Researcher: The target is a DUF1499 domain-containing protein from Paludibaculum, possibly just one domain of it: MLCPALLLLAALPAKPAGHCDSNPETAWCQAKTIFICARSGFMREAELERAIIQKPEFAKTGLVITRTQKDADLVLEVRRKPFTSQFTISVIDRRRQLLLGSDRSNSIGGHIEPKLANDFVRMLRANR

The starting nanobody is: EVQLVESGGGLVQAGGSLRLSCVASGISVDSLGMAWYRQPPGNERDWVATIQLGIPVYADSVKGRFTVSRDNAKNTLYLQMNSLEPEDTATYYCWDGRRRIWGQGTLVTVSS

Predicted starting complex, target first:
């Protein structure tokens, strides 16, 4: 599994906020499939998937979750900072290995999966 | 070849019910993110409902009145529409997210 680290470096380039009607060529708008890569014993990948699927903002994008990372257009990567309650969720253009967006949440005060799903949806709303 | 064929549209009175079908060929409905959209006359195509990994999600305007389901044996996606309102008048389209293909649509007219 490639949760590569990565990365890379470049933070997401500055993008205009916009809909795919005005910027249809972006990786956000061209993607058909997404692979969820979660590497933490403190989070259930299936619960994150469920939380994301249930969001209307995701449901209307037409993105299909795939179990095959190798051909996915996007990778949704979740990492926990060791020995903390802090999680980072990142969206990566798999073919270019380009970070498209990221956000952080912590598990203090509740389950982390809904919070990470909200972070992802915020990125979808800003970029699709 | 992959095809989606919608059926079940027609004229119905407000408060009535209708069930739309989307028969898929060349592709299996059980492994896909599939959705229903609708295009009211003279307006943009609007999202209605999606089902992915067995989990249905609905637009607020139809929640509680519409139900999406599938029958894997018949390779068919359904949209059960209850408590129909004139604002539900539209051409309804079945959509497959993996191939990004549309059906030809089926017209639903809800009279007051």
């Amino acid at each position: 599994m490639l949760c590569p680290a990565l990365l890379l470096l470049a933070a997401l380039p500055a993008k205009p906020a916009g809909h795919c009607d005005s910027n249809p060529e972006t990786a956000w708008c061209q993607a058909k499939t997404i692979f969820i890569c979660a590497r933490s014993g403190f989070m259930r990948e299936a619960e994150l998937e469920r939380a994301i699927i249930q969001k209307p903002e995701f449901a209307k994008t037409g993105l299909v979750i795939t179990r095959t990372q190798k051909d996915a257009d996007l990778v949704l990567e979740v990492r926990r900072k060791p020995f903390t309650s802090q999680f980072t969720i990142s969206v990566i253009d798999r073919r270019r290995q380009l970070l498209l967006g990221s956000d952080r949440s912590n598990s203090i005060g509740g389950h982390i999966e809904p919070k990470l799903a909200n972070d992802f949806v915020r990125m979808l709303r800003a970029n699709r | 070849e992959v095809q989606l064929v919608e059926s079940g549209g027609g004229l119905v009175q407000a408060g009535g019910s209708l069930r739309l079908s989307c028969v898929a060929s060349g592709i299996s409905v059980d492994s896909l993110g599939m959705a229903w959209y609708r295009q009211p006359p003279g307006n943009e195509r609007d999202w209605v409902a999606t089902i992915q990994l067995g989990i249905p999600v609905y637009a607020d305007s139809v929640k509680g009145r519409f139900t999406v389901s599938r029958d894997n044996a018949k390779n068919t996606l359904y949209l059960q529409m209850n408590s129909l309102e004139p604002e539900d008048t539209a051409t309804y389209y079945c959509w497959d997210g993996r191939r990004r293909i549309w059906g030809q649509g089926t017209l639903v007219t809800v009279s007051s």

How does it sit?

Modeller: All structures and outcomes here are model predictions, not binding measurements. Numbering runs sequentially along each chain, not by an antibody scheme.

The binder's Leu53, Ile55 and Val57 in CDR2 and framework Trp47 cover a helical stretch of the target, from Arg50 to Lys60. Binder Tyr37, Thr50 and Gln52 hydrogen-bond to the target backbone at Lys60, Ala59, and Leu63 and Ile65, respectively. In CDR3, Trp95 meets target Gly62, while Arg100 bonds to target Ala31's backbone and lies against Lys32.

Researcher: What does the first trial, binder Gln52 to Tyr, do?

Modeller: It is predicted to impair binding. Tyrosine keeps the backbone bond to target Ile65 and reaches Ile53, but gives up the Leu63 bond and Val64 contact. Glutamine's amide, both donor and acceptor, probably suits this loop better.

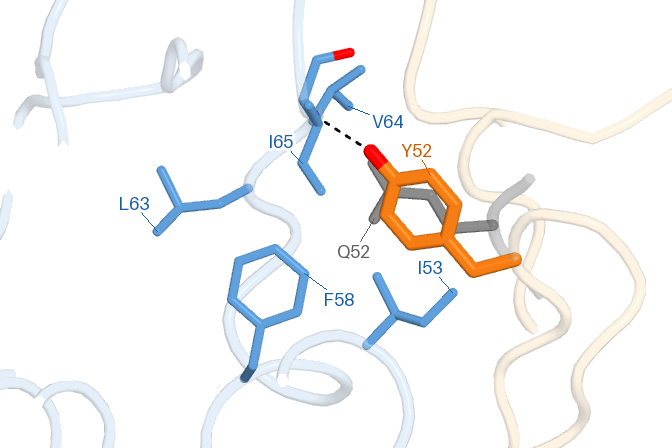
Gln52 to Tyr near target Ile53, Leu63, Val64 and Ile65, with the old side chain gray, the new orange and target residues blue. The close-ups each come from a single predicted structure, whose polar contacts are dashed; the text counts only contacts that most of the models share.

Researcher: And Ile55 to Asp in CDR2?

Modeller: Predicted affinity is far lower, with no reliable placement of the binder. Isoleucine lay against target Arg50 and Ile53. Despite that arginine's positive charge, the spot seems to favor nonpolar contact over a carboxylate.

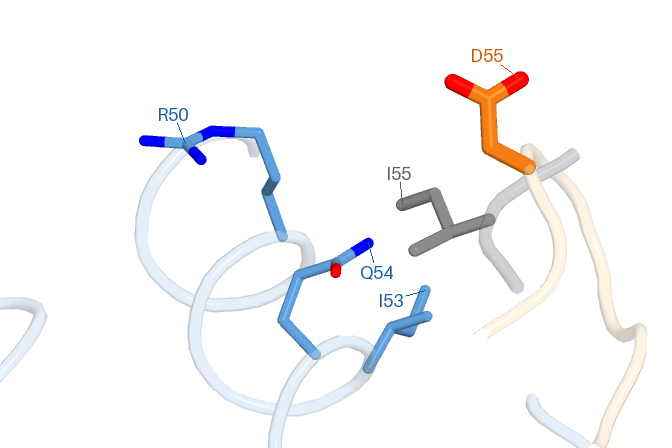
Ile55 to Asp beside target Arg50, Ile53 and Gln54.

Researcher: What about Gln52 to Pro?

Modeller: It scores far below the parent sequence, and the docking becomes uncertain. Proline has no amide side chain to bond with target Leu63 and Ile65, and may also distort CDR2.

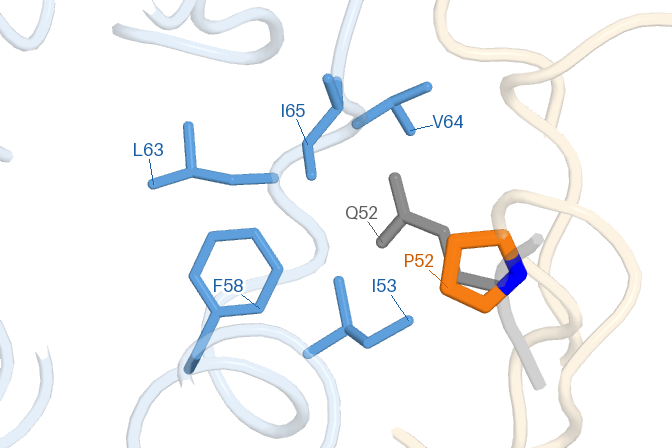
Gln52 to Pro near target Leu63, Val64 and Ile65.

Researcher: Val57 to Asn, also in CDR2?

Modeller: That is expected to hurt greatly, and no dependable complex emerges. Valine nestles against target Gln54, Pro56 and Ala59, a largely nonpolar surface that probably suits an amide poorly.

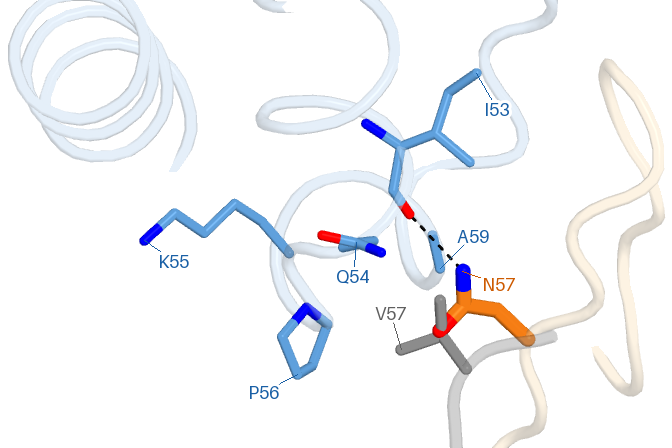
Val57 to Asn beside target Gln54, Pro56 and Ala59.

Researcher: How does Gly97 to Asp in CDR3 fare?

Modeller: Predicted affinity is much lower, without a trustworthy binding arrangement. Glycine only grazed target Gly62 and Val64. Aspartate may shed water there without finding a compensating partner.

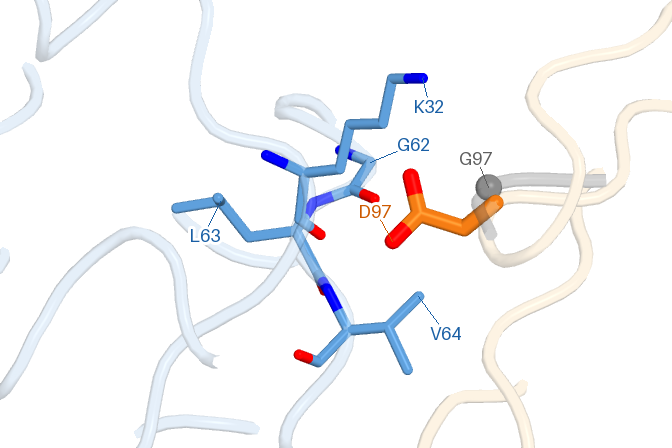
Gly97 to Asp, laid onto the earlier pose, near target Lys32, Gly62 and Val64.

Researcher: And Val57 to Leu?

Modeller: It is predicted to impair binding severely, and the model cannot settle on a placement. Leucine is nonpolar too, so its extra length or different branching probably fits poorly against target Gln54, Pro56 and Ala59.

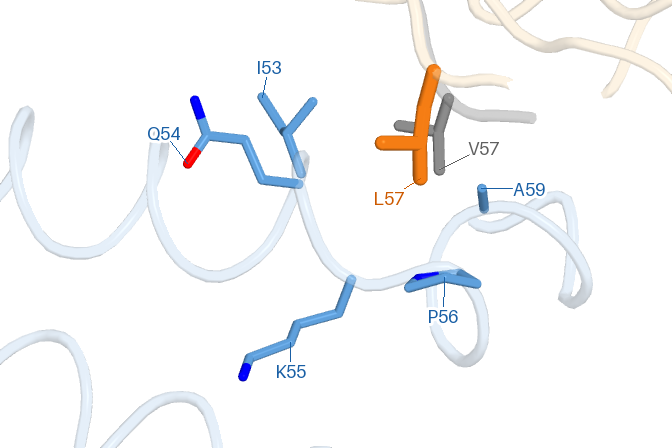
Val57 to Leu beside target Gln54, Pro56 and Ala59.

Researcher: Suppose Val57 to Leu comes with Gly33 to Asn in CDR1?

Modeller: The pair scores far below the parent sequence, again with uncertain docking. Gly33 only brushed target Val64. Since leucine alone had a similar outcome, asparagine's effect is unknown.

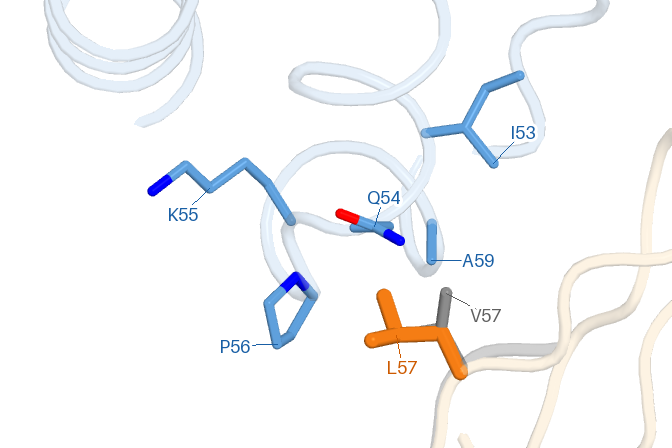
Val57 to Leu, laid onto the earlier pose, near target Gln54, Pro56 and Ala59.

Researcher: What about Ser31 to Arg in CDR1 with Pro56 to Ile in CDR2?

Modeller: Together they are predicted to improve binding, and both enter the parent sequence. Neither position touches the target consistently, before or after, and binder Trp95 loses target Gly62. The contacts do not explain the gain, and neither edit can be credited alone.

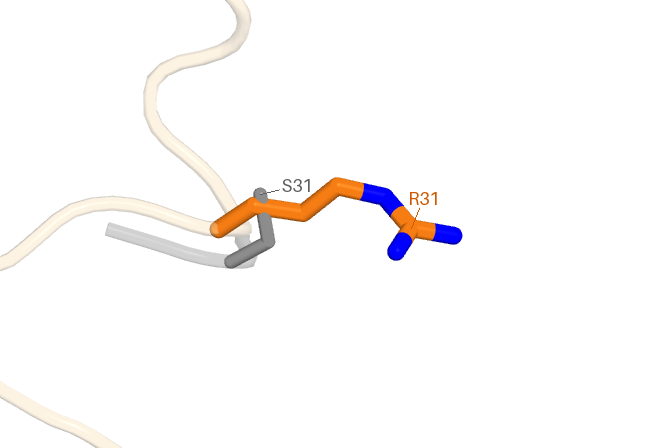
Ser31 to Arg, with no target residue close enough to draw.

Researcher: On that parent, Met34 to Ile in CDR1 with Val57 to Thr?

Modeller: Predicted affinity is lower. Position 34 has no lasting target contact either way. Threonine keeps target Pro56 and Ala59 and bonds to Ile53's backbone, but loses Gln54.

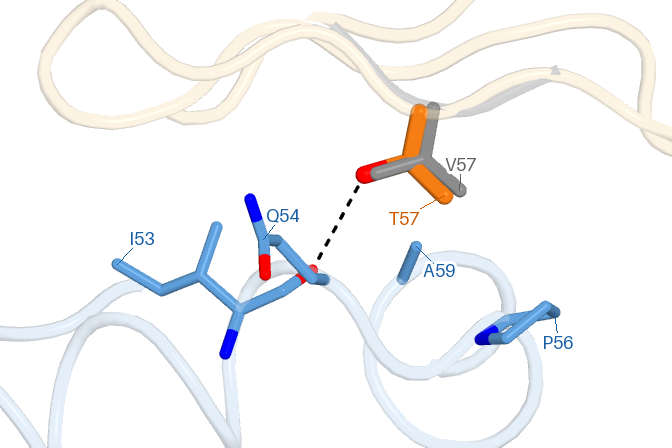
Val57 to Thr near target Ile53, Gln54, Pro56 and Ala59.

Researcher: And Val57 to Thr alone?

Modeller: It too is expected to hurt. The same exchange of contacts occurs, and binder Trp95 regains target Gly62. Threonine matches valine's shape, but its hydrogen bond apparently does not repay replacing a methyl with a hydroxyl.

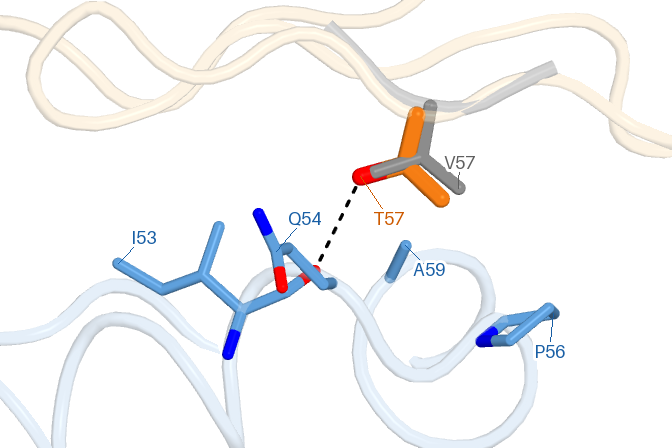
Val57 to Thr beside target Ile53, Gln54, Pro56 and Ala59.

Researcher: How about Gln52 to Lys with Arg100 to Glu?

Modeller: This scores below the parent sequence. The binder shifts, and lysine bonds to the target backbone at Phe58, Thr61 and Leu63, leaving Ile65. Glutamate removes a like-charge pairing with target Arg128 but keeps none of arginine's contacts. Binder Trp95 gains contact while Tyr37 loses its bond. The edits' effects cannot be separated.

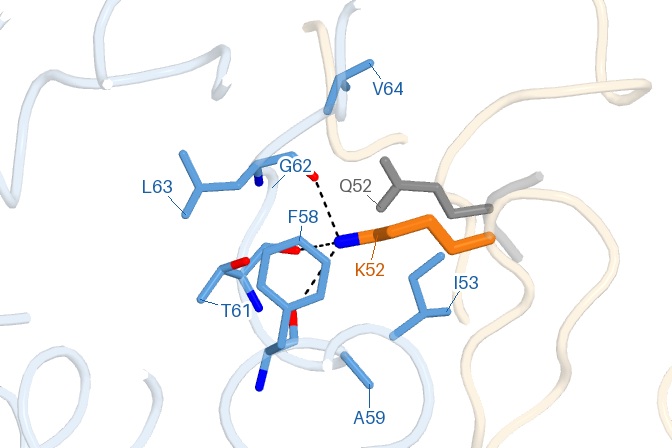
Gln52 to Lys near target Phe58, Thr61, Leu63 and Val64.

Researcher: And Arg100 to Lys?

Modeller: It is predicted to impair binding. Lysine still touches target Lys32 but lacks the Ala31 backbone bond. The binder moves, its Ile55 gaining target Gln54 and its Leu53 losing Ile65. Arginine's broad guanidinium group probably offers more than charge.

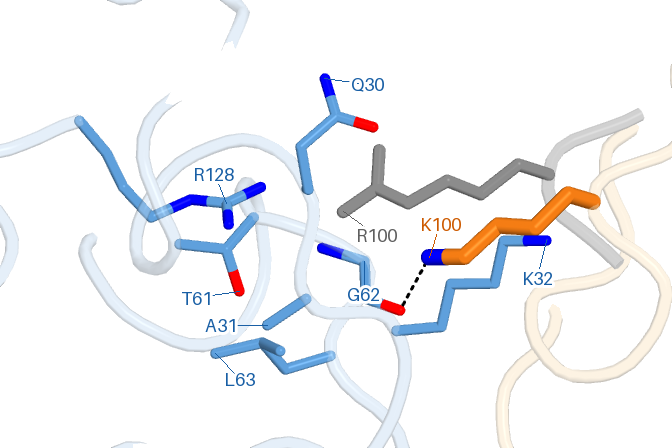
Arg100 to Lys near target Ala31, Lys32 and Arg128.

Researcher: What does Thr50 to Trp in CDR2 do?

Modeller: Predicted affinity is lower. Tryptophan touches target Ala59 and Gly62 but forfeits threonine's backbone bond. Its bulk seems to displace the binder: despite new CDR2 contacts, Tyr37 loses its bond and Val57 leaves target Pro56 and Ala59.

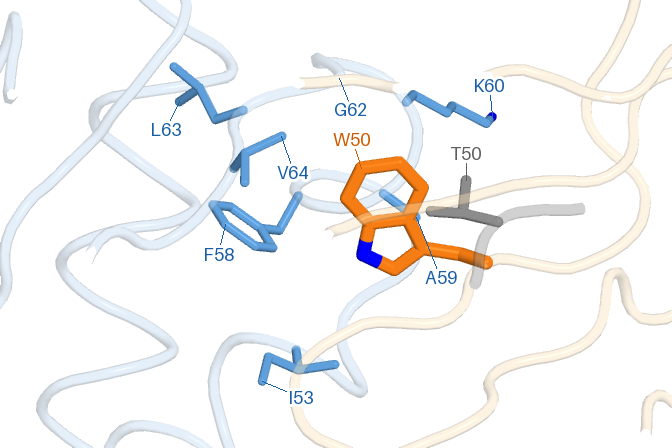
Thr50 to Trp near target Ala59, Lys60 and Gly62.

Researcher: Met34 to Ile by itself?

Modeller: It scores about level with the parent sequence and is not kept. Neither side chain engages the target consistently, which points to threonine as the cost in the earlier pairing.

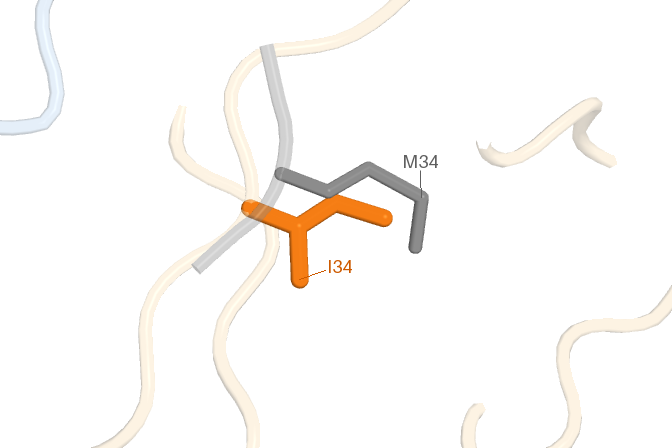
Met34 to Ile, with no target residue near enough to show.

Researcher: And Gly97 to Met?

Modeller: It is expected to help greatly and joins the parent sequence. Methionine rests against target Gly62 and Val64, which glycine only skimmed. As the binder shifts, its Trp95 regains Gly62 and its Arg100 bonds to the backbone of target Lys32 and Gly62, though Gln52 loses Val64. Given aspartate's result, this space seems to favor a flexible, nonpolar side chain.

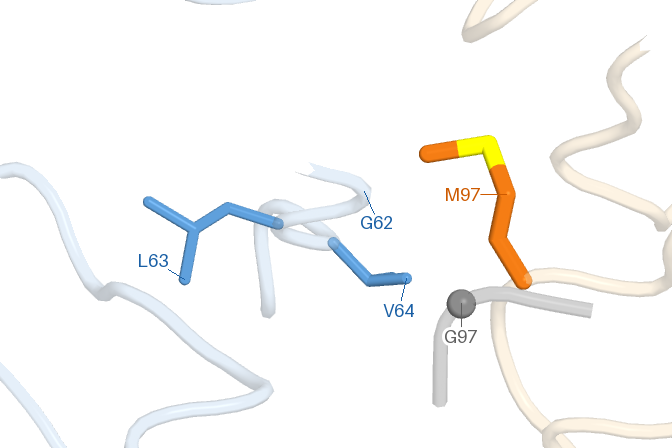
Gly97 to Met beside target Gly62, Leu63 and Val64.

Researcher: With that methionine present, what does Val57 to Leu do?

Modeller: It scores far below the parent sequence. Leucine touches target Gln54 and Pro56 but misses Ala59. Binder Thr50 loses its bond to Ala59, and Arg100 its bond to target Lys32, suggesting the longer side chain unseats other contacts.

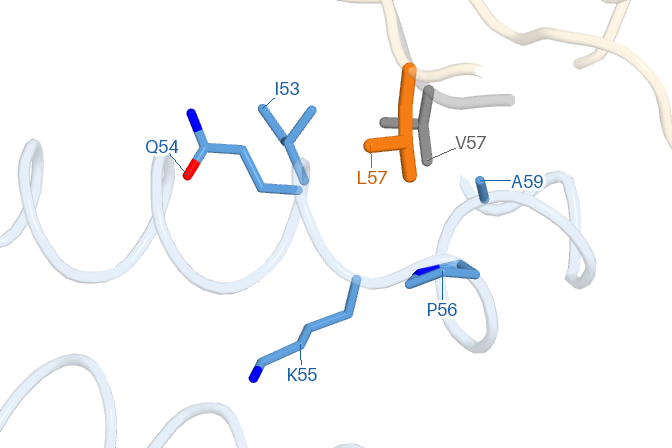
Val57 to Leu near target Gln54, Pro56 and Ala59.

Researcher: What about Gly33 to Pro?

Modeller: Predicted affinity is higher, and the edit is kept. Glycine had no stable contact in this parent, whereas proline's ring meets target Val64. That nonpolar contact probably helps, and proline may also stiffen CDR1.

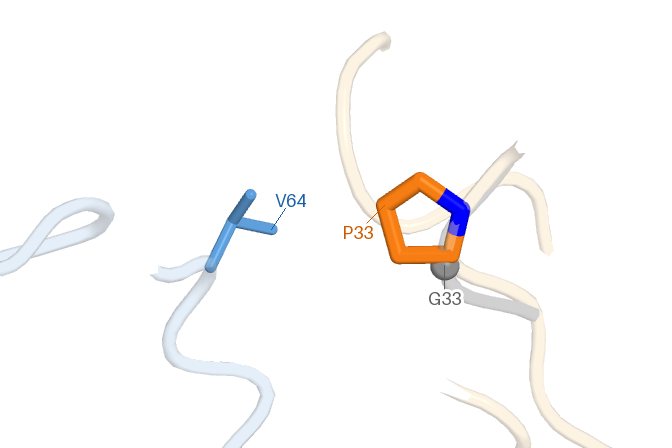
Gly33 to Pro beside target Val64.

Researcher: Which design is best overall?

Modeller: The one carrying Ser31 to Arg, Gly33 to Pro, Pro56 to Ile and Gly97 to Met. It scores far above the start, with a confidently modelled interface.

Its sequence is: EVQLVESGGGLVQAGGSLRLSCVASGISVDRLPMAWYRQPPGNERDWVATIQLGIIVYADSVKGRFTVSRDNAKNTLYLQMNSLEPEDTATYYCWDMRRRIWGQGTLVTVSS

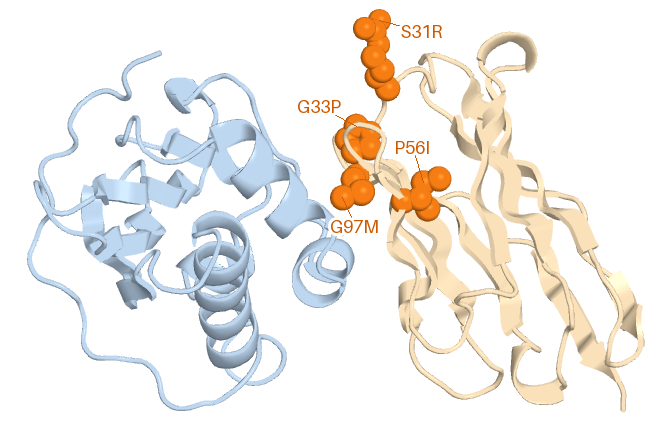
The final complex, with the target pale blue, the binder pale orange and side chains that differ from the start as orange spheres.

Researcher: So what does this target want from a binder?

Modeller: The predictions favor nonpolar cover and hydrogen bonds to exposed backbone. Against the target's helical stretch, they favor binder Ile55 and the compact Val57, alongside Trp47 and Leu53, which were never varied. Around target Gly62 and Val64, they favor nonpolar Met97 and Pro33, with Trp95 alongside.

For backbone bonds, they favor the small hydroxyl side chain of binder Thr50 at target Ala59, Gln52's amide at Leu63 and Ile65, and Arg100's guanidinium at Lys32 and Gly62. Binder Arg31 and Ile56 are supported only as a pair.

In the binder, the predictions argue against aspartate at 55 or 97, longer or polar side chains at 57, tryptophan at 50, tyrosine or proline at 52, and lysine at 100.